# Designing a nanobody against a Notoacmeibacter marinus cytochrome c domain-containing protein

How does a binder hold a surface where small, greasy side chains lie among charged and polar ones? It must cover the first kind without stranding the second away from water. That is the problem on this largely helical face of a cytochrome c domain-containing protein from Notoacmeibacter marinus. All structures and binding outcomes here are computed, not measured.

The target: MIDLLARKALAWAIVLFAVSDRAFASDEIDYGQVEIAIAAVGEVTADLDYGEYLAGECVSCHAVDGPKQAQIPAIAGRNREALIRAMVEYRTGFRKNKVMQTVMTTKGNEEIAALAAWYAAKER

The starting nanobody: QVQLVESGGGLVQPRGSLRLSCAASGFTISTSAMSWYRQAPGKEREMVSTIFPSGSKTNYSDSVKGRFTISRDNAKNTVYLHMNSLKPEDTAVYYCNAAFGFNSPWGQGTQVTVSS

Modelled complex:
């Protein structure tokens, strides 16, 4: 009983040391930079017509009445600030999903503001 | 293709002044937060100042507050850092960055050297 708990504690300690070393050795994105990017999108006046236009390529997976696949999140009617955060996190690479990262790396702040406002305005 | 080109660095005496420029291409800075960073030899890159899209919201590190002023000219797609009362501790390579994400490149930077 004690031996199993000690082995788990050792594994966690090793992971913590490895993470600390790697965090100082790479060009990894600082979450402070992610927060700056989120705040900048928040200052953009959202264009709902532009959001509707852009959403034309999003709704095949993120349908307004709900996605057809369980692993695709339902985002219509979600909080606008939460949508901005998720999209910026994908664009910066902080949030991991190969498909969404590919989609979001081509979106600027005007596009994210517009999409977030459009989806947030939908009824659930 | 997103590019950022820093310029305006040089050798300056203590208490001197410099104006750095950051010319952006491949995107419009008007809706982006733009930041200046610096990296001295043997030290981590540190944030110096940020300017938000409104232009009136700015942040400064404590080490430069009151001496440096960040500004933007959206028509020229350019960000500036006006540096006054320079100290030897300000010696570093200065970089700008759009806080756009991992794909936002760093330029080569511009060297600022404050003689001792």
């Amino acid at each position: 009983m004690i031996d199993l708990l000690a082995r788990k504690a050792l594994a966690w300690a090793i992971v913590l040391f490895a993470v600390s070393d790697r965090a100082f050795a790479s060009d990894e994105i600082d979450y402070g930079q992610v927060e700056i990017a989120i705040a900048a999108v928040g200052e953009v006046t959202a264009d709902l017509d532009y959001g509707e236009y852009l959403a034309g390529e999003c709704v095949s997976c993120h349908a307004v009445d709900g996605p057809k696949q369980a692993q695709i999140p339902a985002i219509a009617g979600r909080n606008r600030e939460a949508l901005i955060r998720a999209m910026v996190e994908y664009r910066t690479g902080f949030r991991k999903n190969k498909v969404m990262q590919t989609v979001m790396t081509t979106k600027g702040n005007e596009e994210i503001a517009a999409l977030a406002a459009w989806y947030a305005a939908k009824e659930r | 293709q997103v590019q950022l080109v820093e310029s305006g660095g040089g050798l300056v005496q203590p208490r001197g002044s410099l104006r750095l420029s950051c010319a952006a291409s491949g995107f419009t800075i008007s809706t982006s937060a733009m930041s200046w960073y610096r990296q001295a030899p043997g030290k981590e890159r540190e944030m110096v100042s940020t300017i938000f899209p409104s232009g009136s919201k700015t942040n400064y590190s404590d080490s430069v507050k009151g001496r440096f002023t960040i500004s933007r000219d959206n028509a020229k797609n350019t960000v500036y850092l006006h540096m006054n009362s320079l100290k030897p501790e300000d010696t570093a390579v200065y970089y700008c960055n759009a806080a756009f994400g991992f794909n936002s490149p760093w330029g080569q930077g511009t060297q600022v050297t404050v003689s001792s």

Numbering is sequential along each chain, not by an antibody scheme. Mutations are always in the binder, and each mutant is built on and compared with the best design so far, the incumbent.

1. Is there any binding penalty from A99G? Yes, a large one is predicted. Ala99, in the binder's CDR3 loop, rests against target Ile36, and with glycine no reliable complex emerges. Losing the methyl group probably both removes nonpolar contact and loosens the loop.

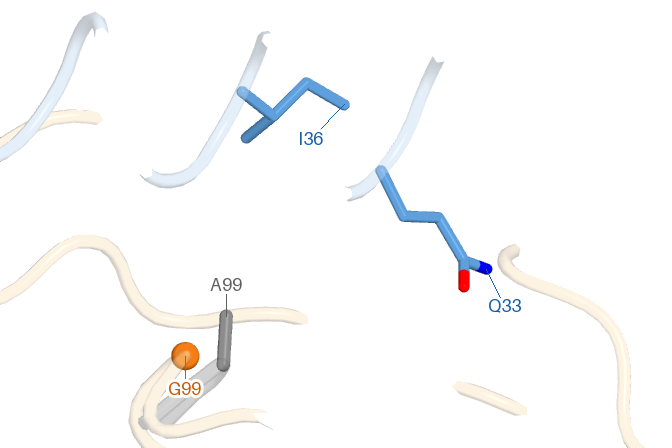
A99G near target Gln33 and Ile36, with the old side chain gray, the new one orange and target residues blue. Throughout, dashed lines are the polar contacts of just the one model drawn; a bond that most other predictions lack is treated as absent in the text.

2. Does F52Y+S54V sacrifice binding strength? Yes, heavily, in the prediction. In CDR2, Phe52 covers target Ile36 and Ala39, while the backbone of Ser54 hydrogen-bonds to target Glu43. The mutant has no dependable placement. A hydroxyl on a greasy patch or a branched hydrocarbon beside a carboxylate could each be responsible.

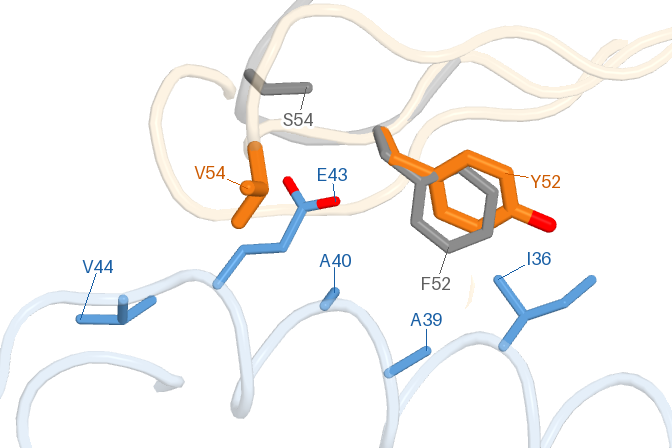
F52Y+S54V laid onto the earlier pose, near target Ile36, Ala39 and Glu43.

3. Were the binder to carry S32A+F100Y, how would it fare? Likely better than the incumbent, which it replaces. CDR1 position 32 only grazes target Ala40 and Asn109, before and after. The pose shifts, and Tyr100 lies against target Gly108, giving up Phe100's packing and backbone hydrogen bond with target Arg91. Glycine leaves room for a ring to approach, but neither mutation can be credited alone.

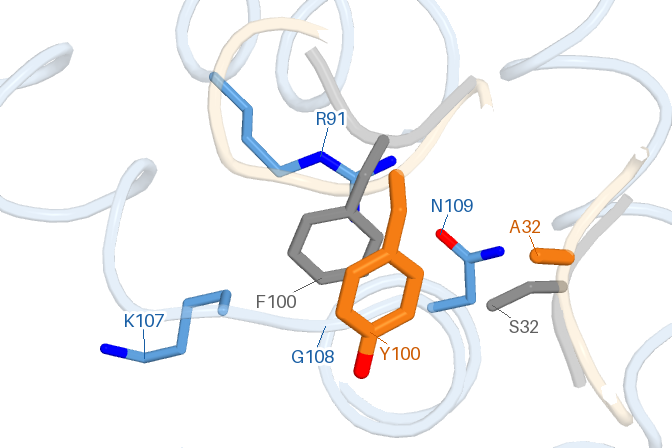
S32A+F100Y with target Arg91, Gly108 and Asn109.

4. Does binding survive S54F+A99V intact? No, it is predicted to weaken sharply, with no trustworthy pose. In the incumbent, Ser54 holds target Glu43 through both backbone and side chain, and Ala99 meets target Ala37. Phenylalanine removes the hydroxyl, and valine may crowd the helix.

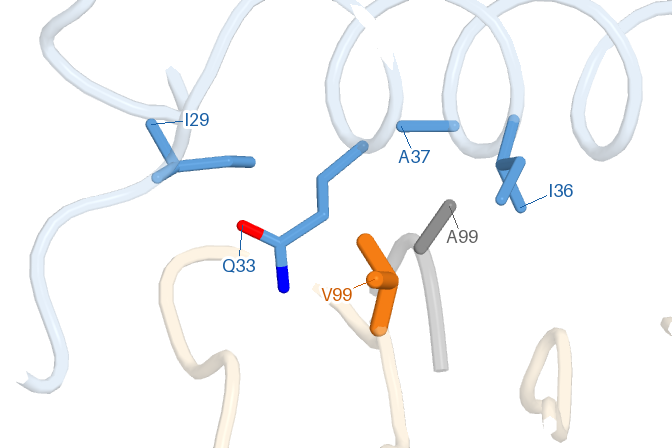
A99V beside target Gln33, Ile36 and Ala37.

5. Does S35F+S54V carry a binding penalty? Yes, the computed penalty is severe, and the docking becomes uncertain. Binder Ser35 only brushes target Ile36, yet there may be no room for a ring. Valine also removes the hydroxyl that Ser54 offers target Glu43, so the blame cannot be divided.

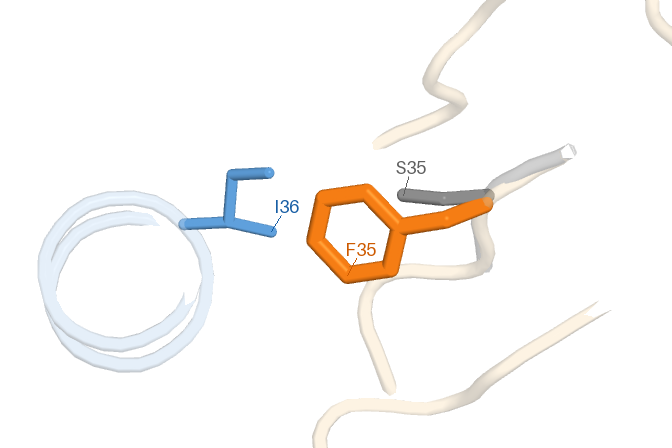
S35F laid onto the earlier pose, beside target Ile36.

6. Is binding strength sacrificed by F52I+P53L? Yes, much of it, by prediction. Binder Phe52 lies over target Ile36 and Ala39, and Pro53 over target Ala40. Both replacements are hydrophobic, yet no convincing complex forms, suggesting that shape matters as well as greasiness.

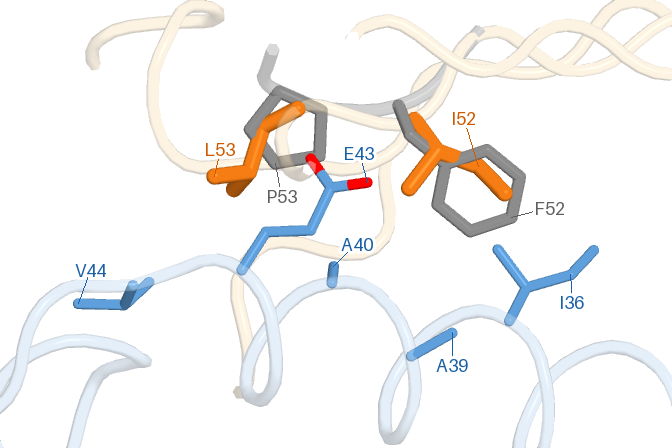
F52I+P53L laid onto the earlier pose, near target Ile36, Ala39 and Ala40.

7. How would a binder carrying F102K fare? Likely on par with the incumbent, which stays. Phe102 in CDR3 scarcely reaches target Thr105, and lysine finds no lasting partner, so little seems lost or gained.

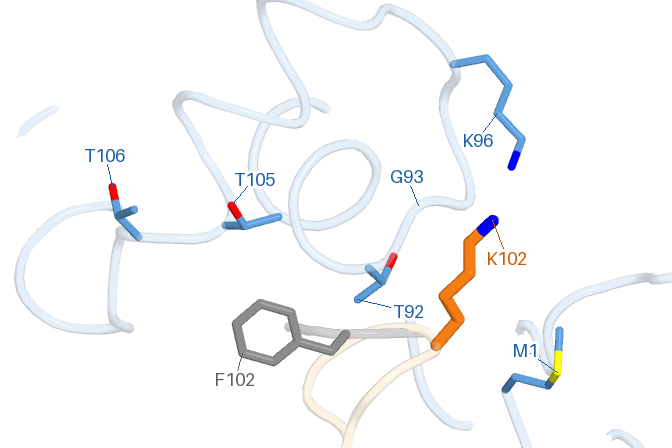
F102K near target Thr92 and Thr105.

8. Does binding come through P53G+F102L intact? No, it is expected to fall steeply, and no pose can be trusted. Binder Pro53 had covered target Ala40, while Phe102 only skimmed target Thr105. Since position 102 has just tolerated lysine, suspicion falls on trading a rigid proline for flexible glycine.

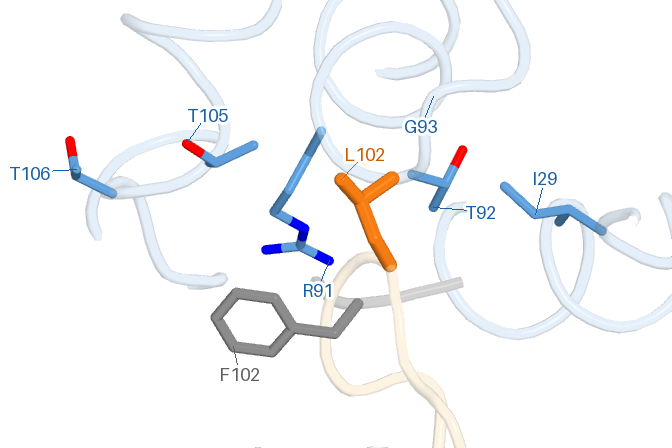
F102L near target Thr92 and Thr105.

9. Any binding penalty from P53V+Y100I? Yes, a heavy one is modelled, with no settled placement. The binder loses the proline ring on target Ala40 and the aromatic ring on target Gly108. Side chains that branch close to the backbone may mimic either shape poorly.

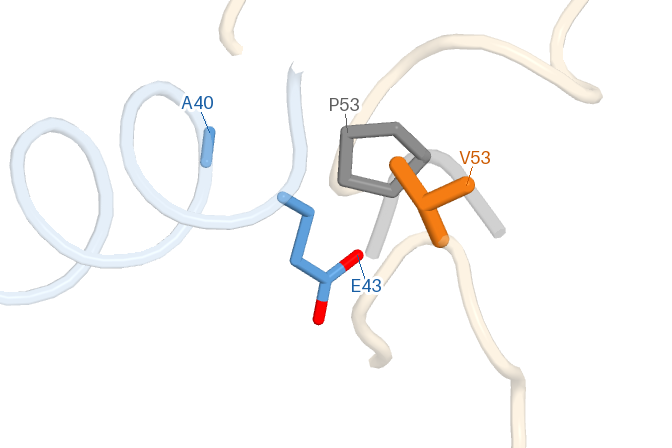
P53V beside target Ala40 and Glu43.

10. Does G101D sacrifice binding strength? Yes, predicted strength drops. Gly101 in CDR3 hardly contacts target Arg91, whereas aspartate forms a salt bridge with it. The pose shifts, bringing binder Tyr37 against target Gln33 and binder Phe52 against target Glu43. These gains do not explain the decline; perhaps the loop needs glycine's backbone freedom.

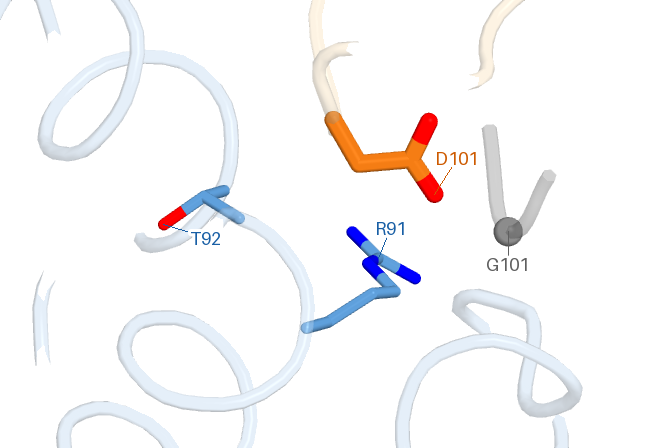
G101D with target Arg91 and Thr92, the old binder laid onto the new pose.

11. With T31R+F102H, how would the binder fare? Likely worse than the incumbent. At CDR1 position 31, arginine keeps threonine's backbone hydrogen bond to target Asn109 and adds a salt bridge to Glu110, but abandons Val44. Binder His102 packs against target Thr105 and hydrogen-bonds to its backbone.

   As the pose shifts, binder Phe52 leaves target Ile36 for Glu43, which gains a salt bridge from binder Lys57 but loses its bond to the Ser54 backbone. The new charge pairs apparently cannot repay the lost fit.

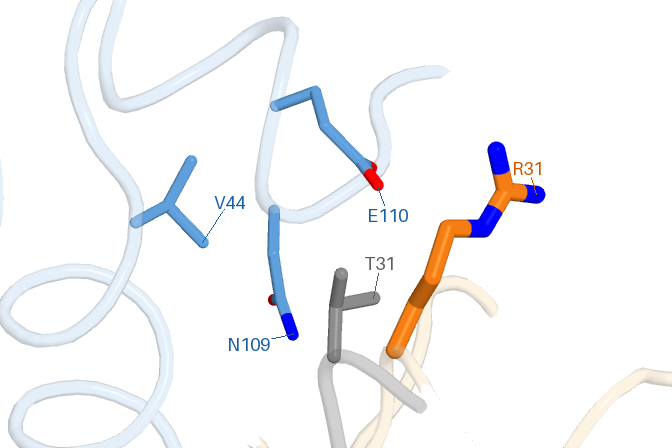
T31R with target Val44, Asn109 and Glu110.

12. Does binding survive S54H+S104G? It is predicted to weaken greatly, leaving no credible pose. Binder Ser104 has only glancing contact with target Ile29 and Gln33, while Ser54 is hydrogen-bonded to target Glu43. Histidine can donate a hydrogen bond but may be too bulky here, and glycine may slacken CDR3.

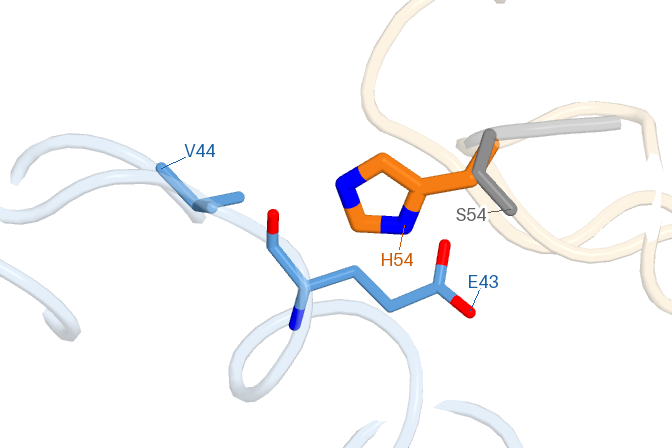
S54H laid onto the earlier pose, beside target Glu43 and Val44.

13. Is there a binding penalty from A32L+A99P? None; the prediction is a bonus, and this mutant becomes the incumbent. Binder Leu32 remains at the fringe of target Ala40 and Asn109. Position 99 moves from target Ala37 to nestle against Gln33 and Ile36, and binder Tyr100 now leans on target Arg91. Proline plausibly stiffens CDR3 while adding nonpolar contact, though leucine may also contribute.

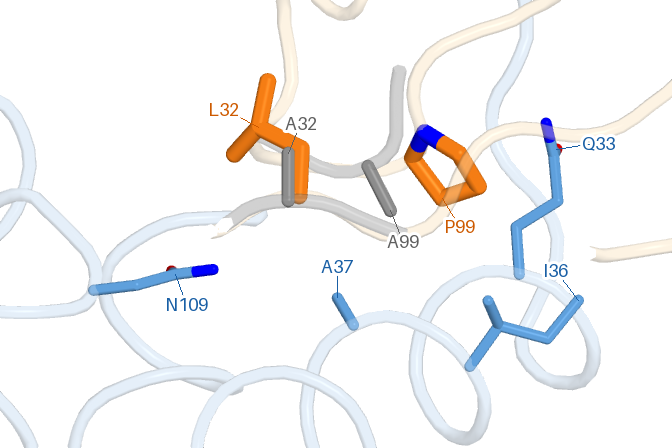
A32L+A99P with target Gln33, Ile36, Ala37 and Asn109.

14. Does P53V+P99I give up binding strength? Yes, the computed loss is large, and the binder finds no reliable seat. Its Pro53 had pressed on target Ala40 and Glu43, and its Pro99 on target Gln33 and Ile36. The replacements keep hydrocarbon but remove the rings that probably hold both loops in shape.

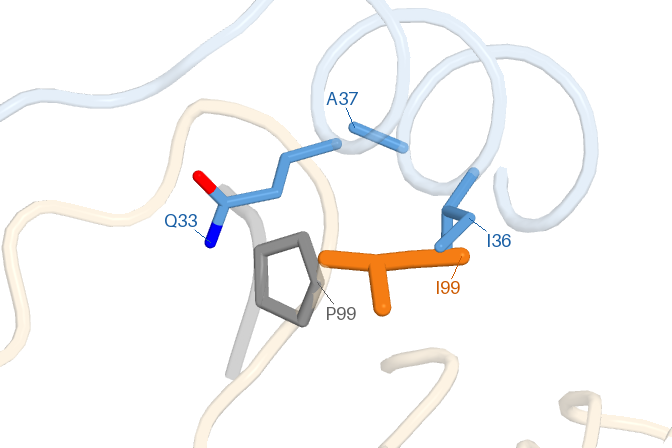
P99I laid onto the earlier pose, near target Gln33, Ile36 and Ala37.

15. Were the binder to carry T31H+G101N, how would it do? Likely far worse. Binder Thr31 fits against target Val44 and Glu110 and hydrogen-bonds to Asn109, whereas histidine merely skims the last two. Binder Asn101 settles against target Arg91 and Phe52 gains target Ala40 and Glu43, but Pro53 loses Glu43 and Tyr100 loses Gly108. Either mutation could be disturbing the fit.

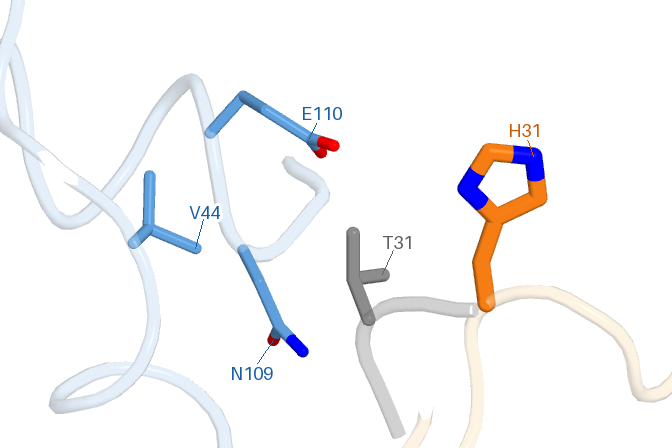
T31H with target Val44, Asn109 and Glu110.

16. Does binding survive F102K on the present incumbent? Yes, it is predicted to improve, and the mutant takes over. Binder Phe102 now rests on target Thr92. Lysine keeps that contact and adds a backbone-to-backbone hydrogen bond with target Ile29, with no salt bridge. The same mutation was neutral earlier, so A32L+A99P has probably positioned the loop to use it.

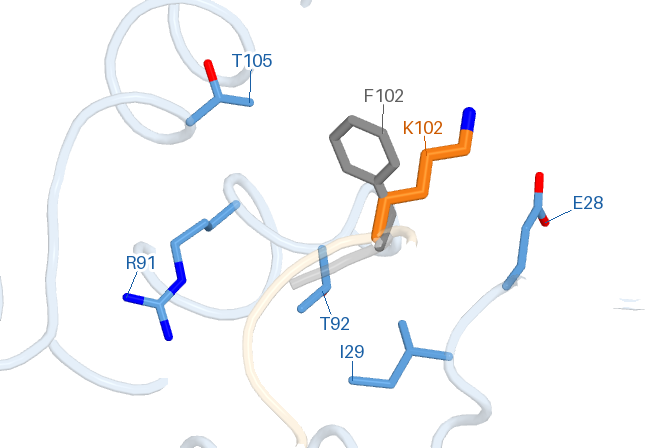
F102K with target Ile29 and Thr92.

17. Any binding penalty from Y100N+G101N? Yes, a large one is expected. Binder Tyr100 had covered target Arg91 and Gly108, its backbone hydrogen-bonded to Arg91. In the shifted pose, Asn100 meets target Ala37 instead, and Asn101 has no steady partner. Binder Met47 gains target Ile36, but the hydrogen bonds from Asn97 to target Gln33 and Lys102 to target Ile29 vanish. CDR3 seems to lose its seating as a whole.

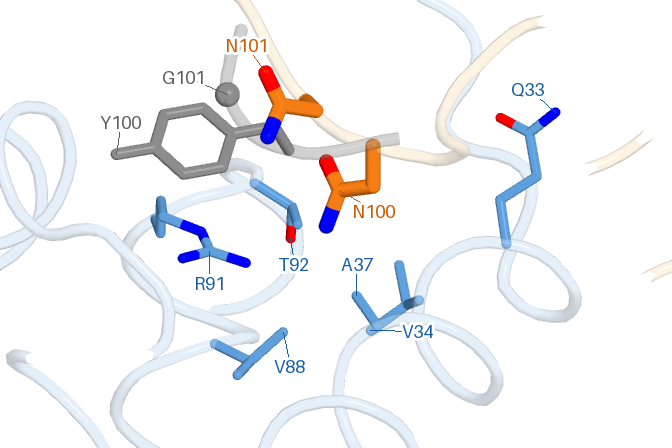
Y100N+G101N near target Gln33, Ala37 and Arg91, the old binder laid onto the new pose.

The best design is mutant 16, carrying S32L+A99P+F100Y+F102K. It has a confidently modelled interface and is predicted to bind far better than the start.

Its sequence: QVQLVESGGGLVQPRGSLRLSCAASGFTISTLAMSWYRQAPGKEREMVSTIFPSGSKTNYSDSVKGRFTISRDNAKNTVYLHMNSLKPEDTAVYYCNAPYGKNSPWGQGTQVTVSS

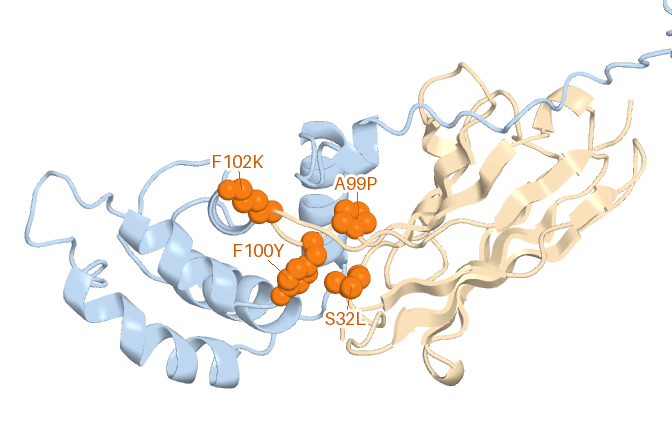
The final complex, with the target pale blue, the binder pale orange and side chains that differ from the start as orange spheres.

What, then, does this target want? The predictions favor close-fitting rings along its helix from Gln33 to Glu43: binder Phe52 on Ile36 and Ala39, Pro53 on Ala40 and Glu43, and Pro99 on Gln33 and Ile36. They favor small hydroxyl-bearing residues nearby, with binder Ser54 bonding to target Glu43 and Thr31 beside target Val44, Asn109 and Glu110.

In CDR3 they favor aromatic Tyr100 over target Arg91 and Gly108, glycine at 101, and, once Leu32 and Pro99 are present, Lys102 against target Thr92 and Ile29. Binder Asn97 hydrogen-bonds to target Gln33 and framework Arg45 pairs with target Asp21, though neither is tested by mutation.

The predictions disfavor glycine at 99 and salt bridges that come with a displaced pose. On the weaker evidence of paired mutations, they also argue against bulk at 31, 35 or 54, branched side chains at 99, and replacing the rings at 52, 53 or 100 with non-ring side chains.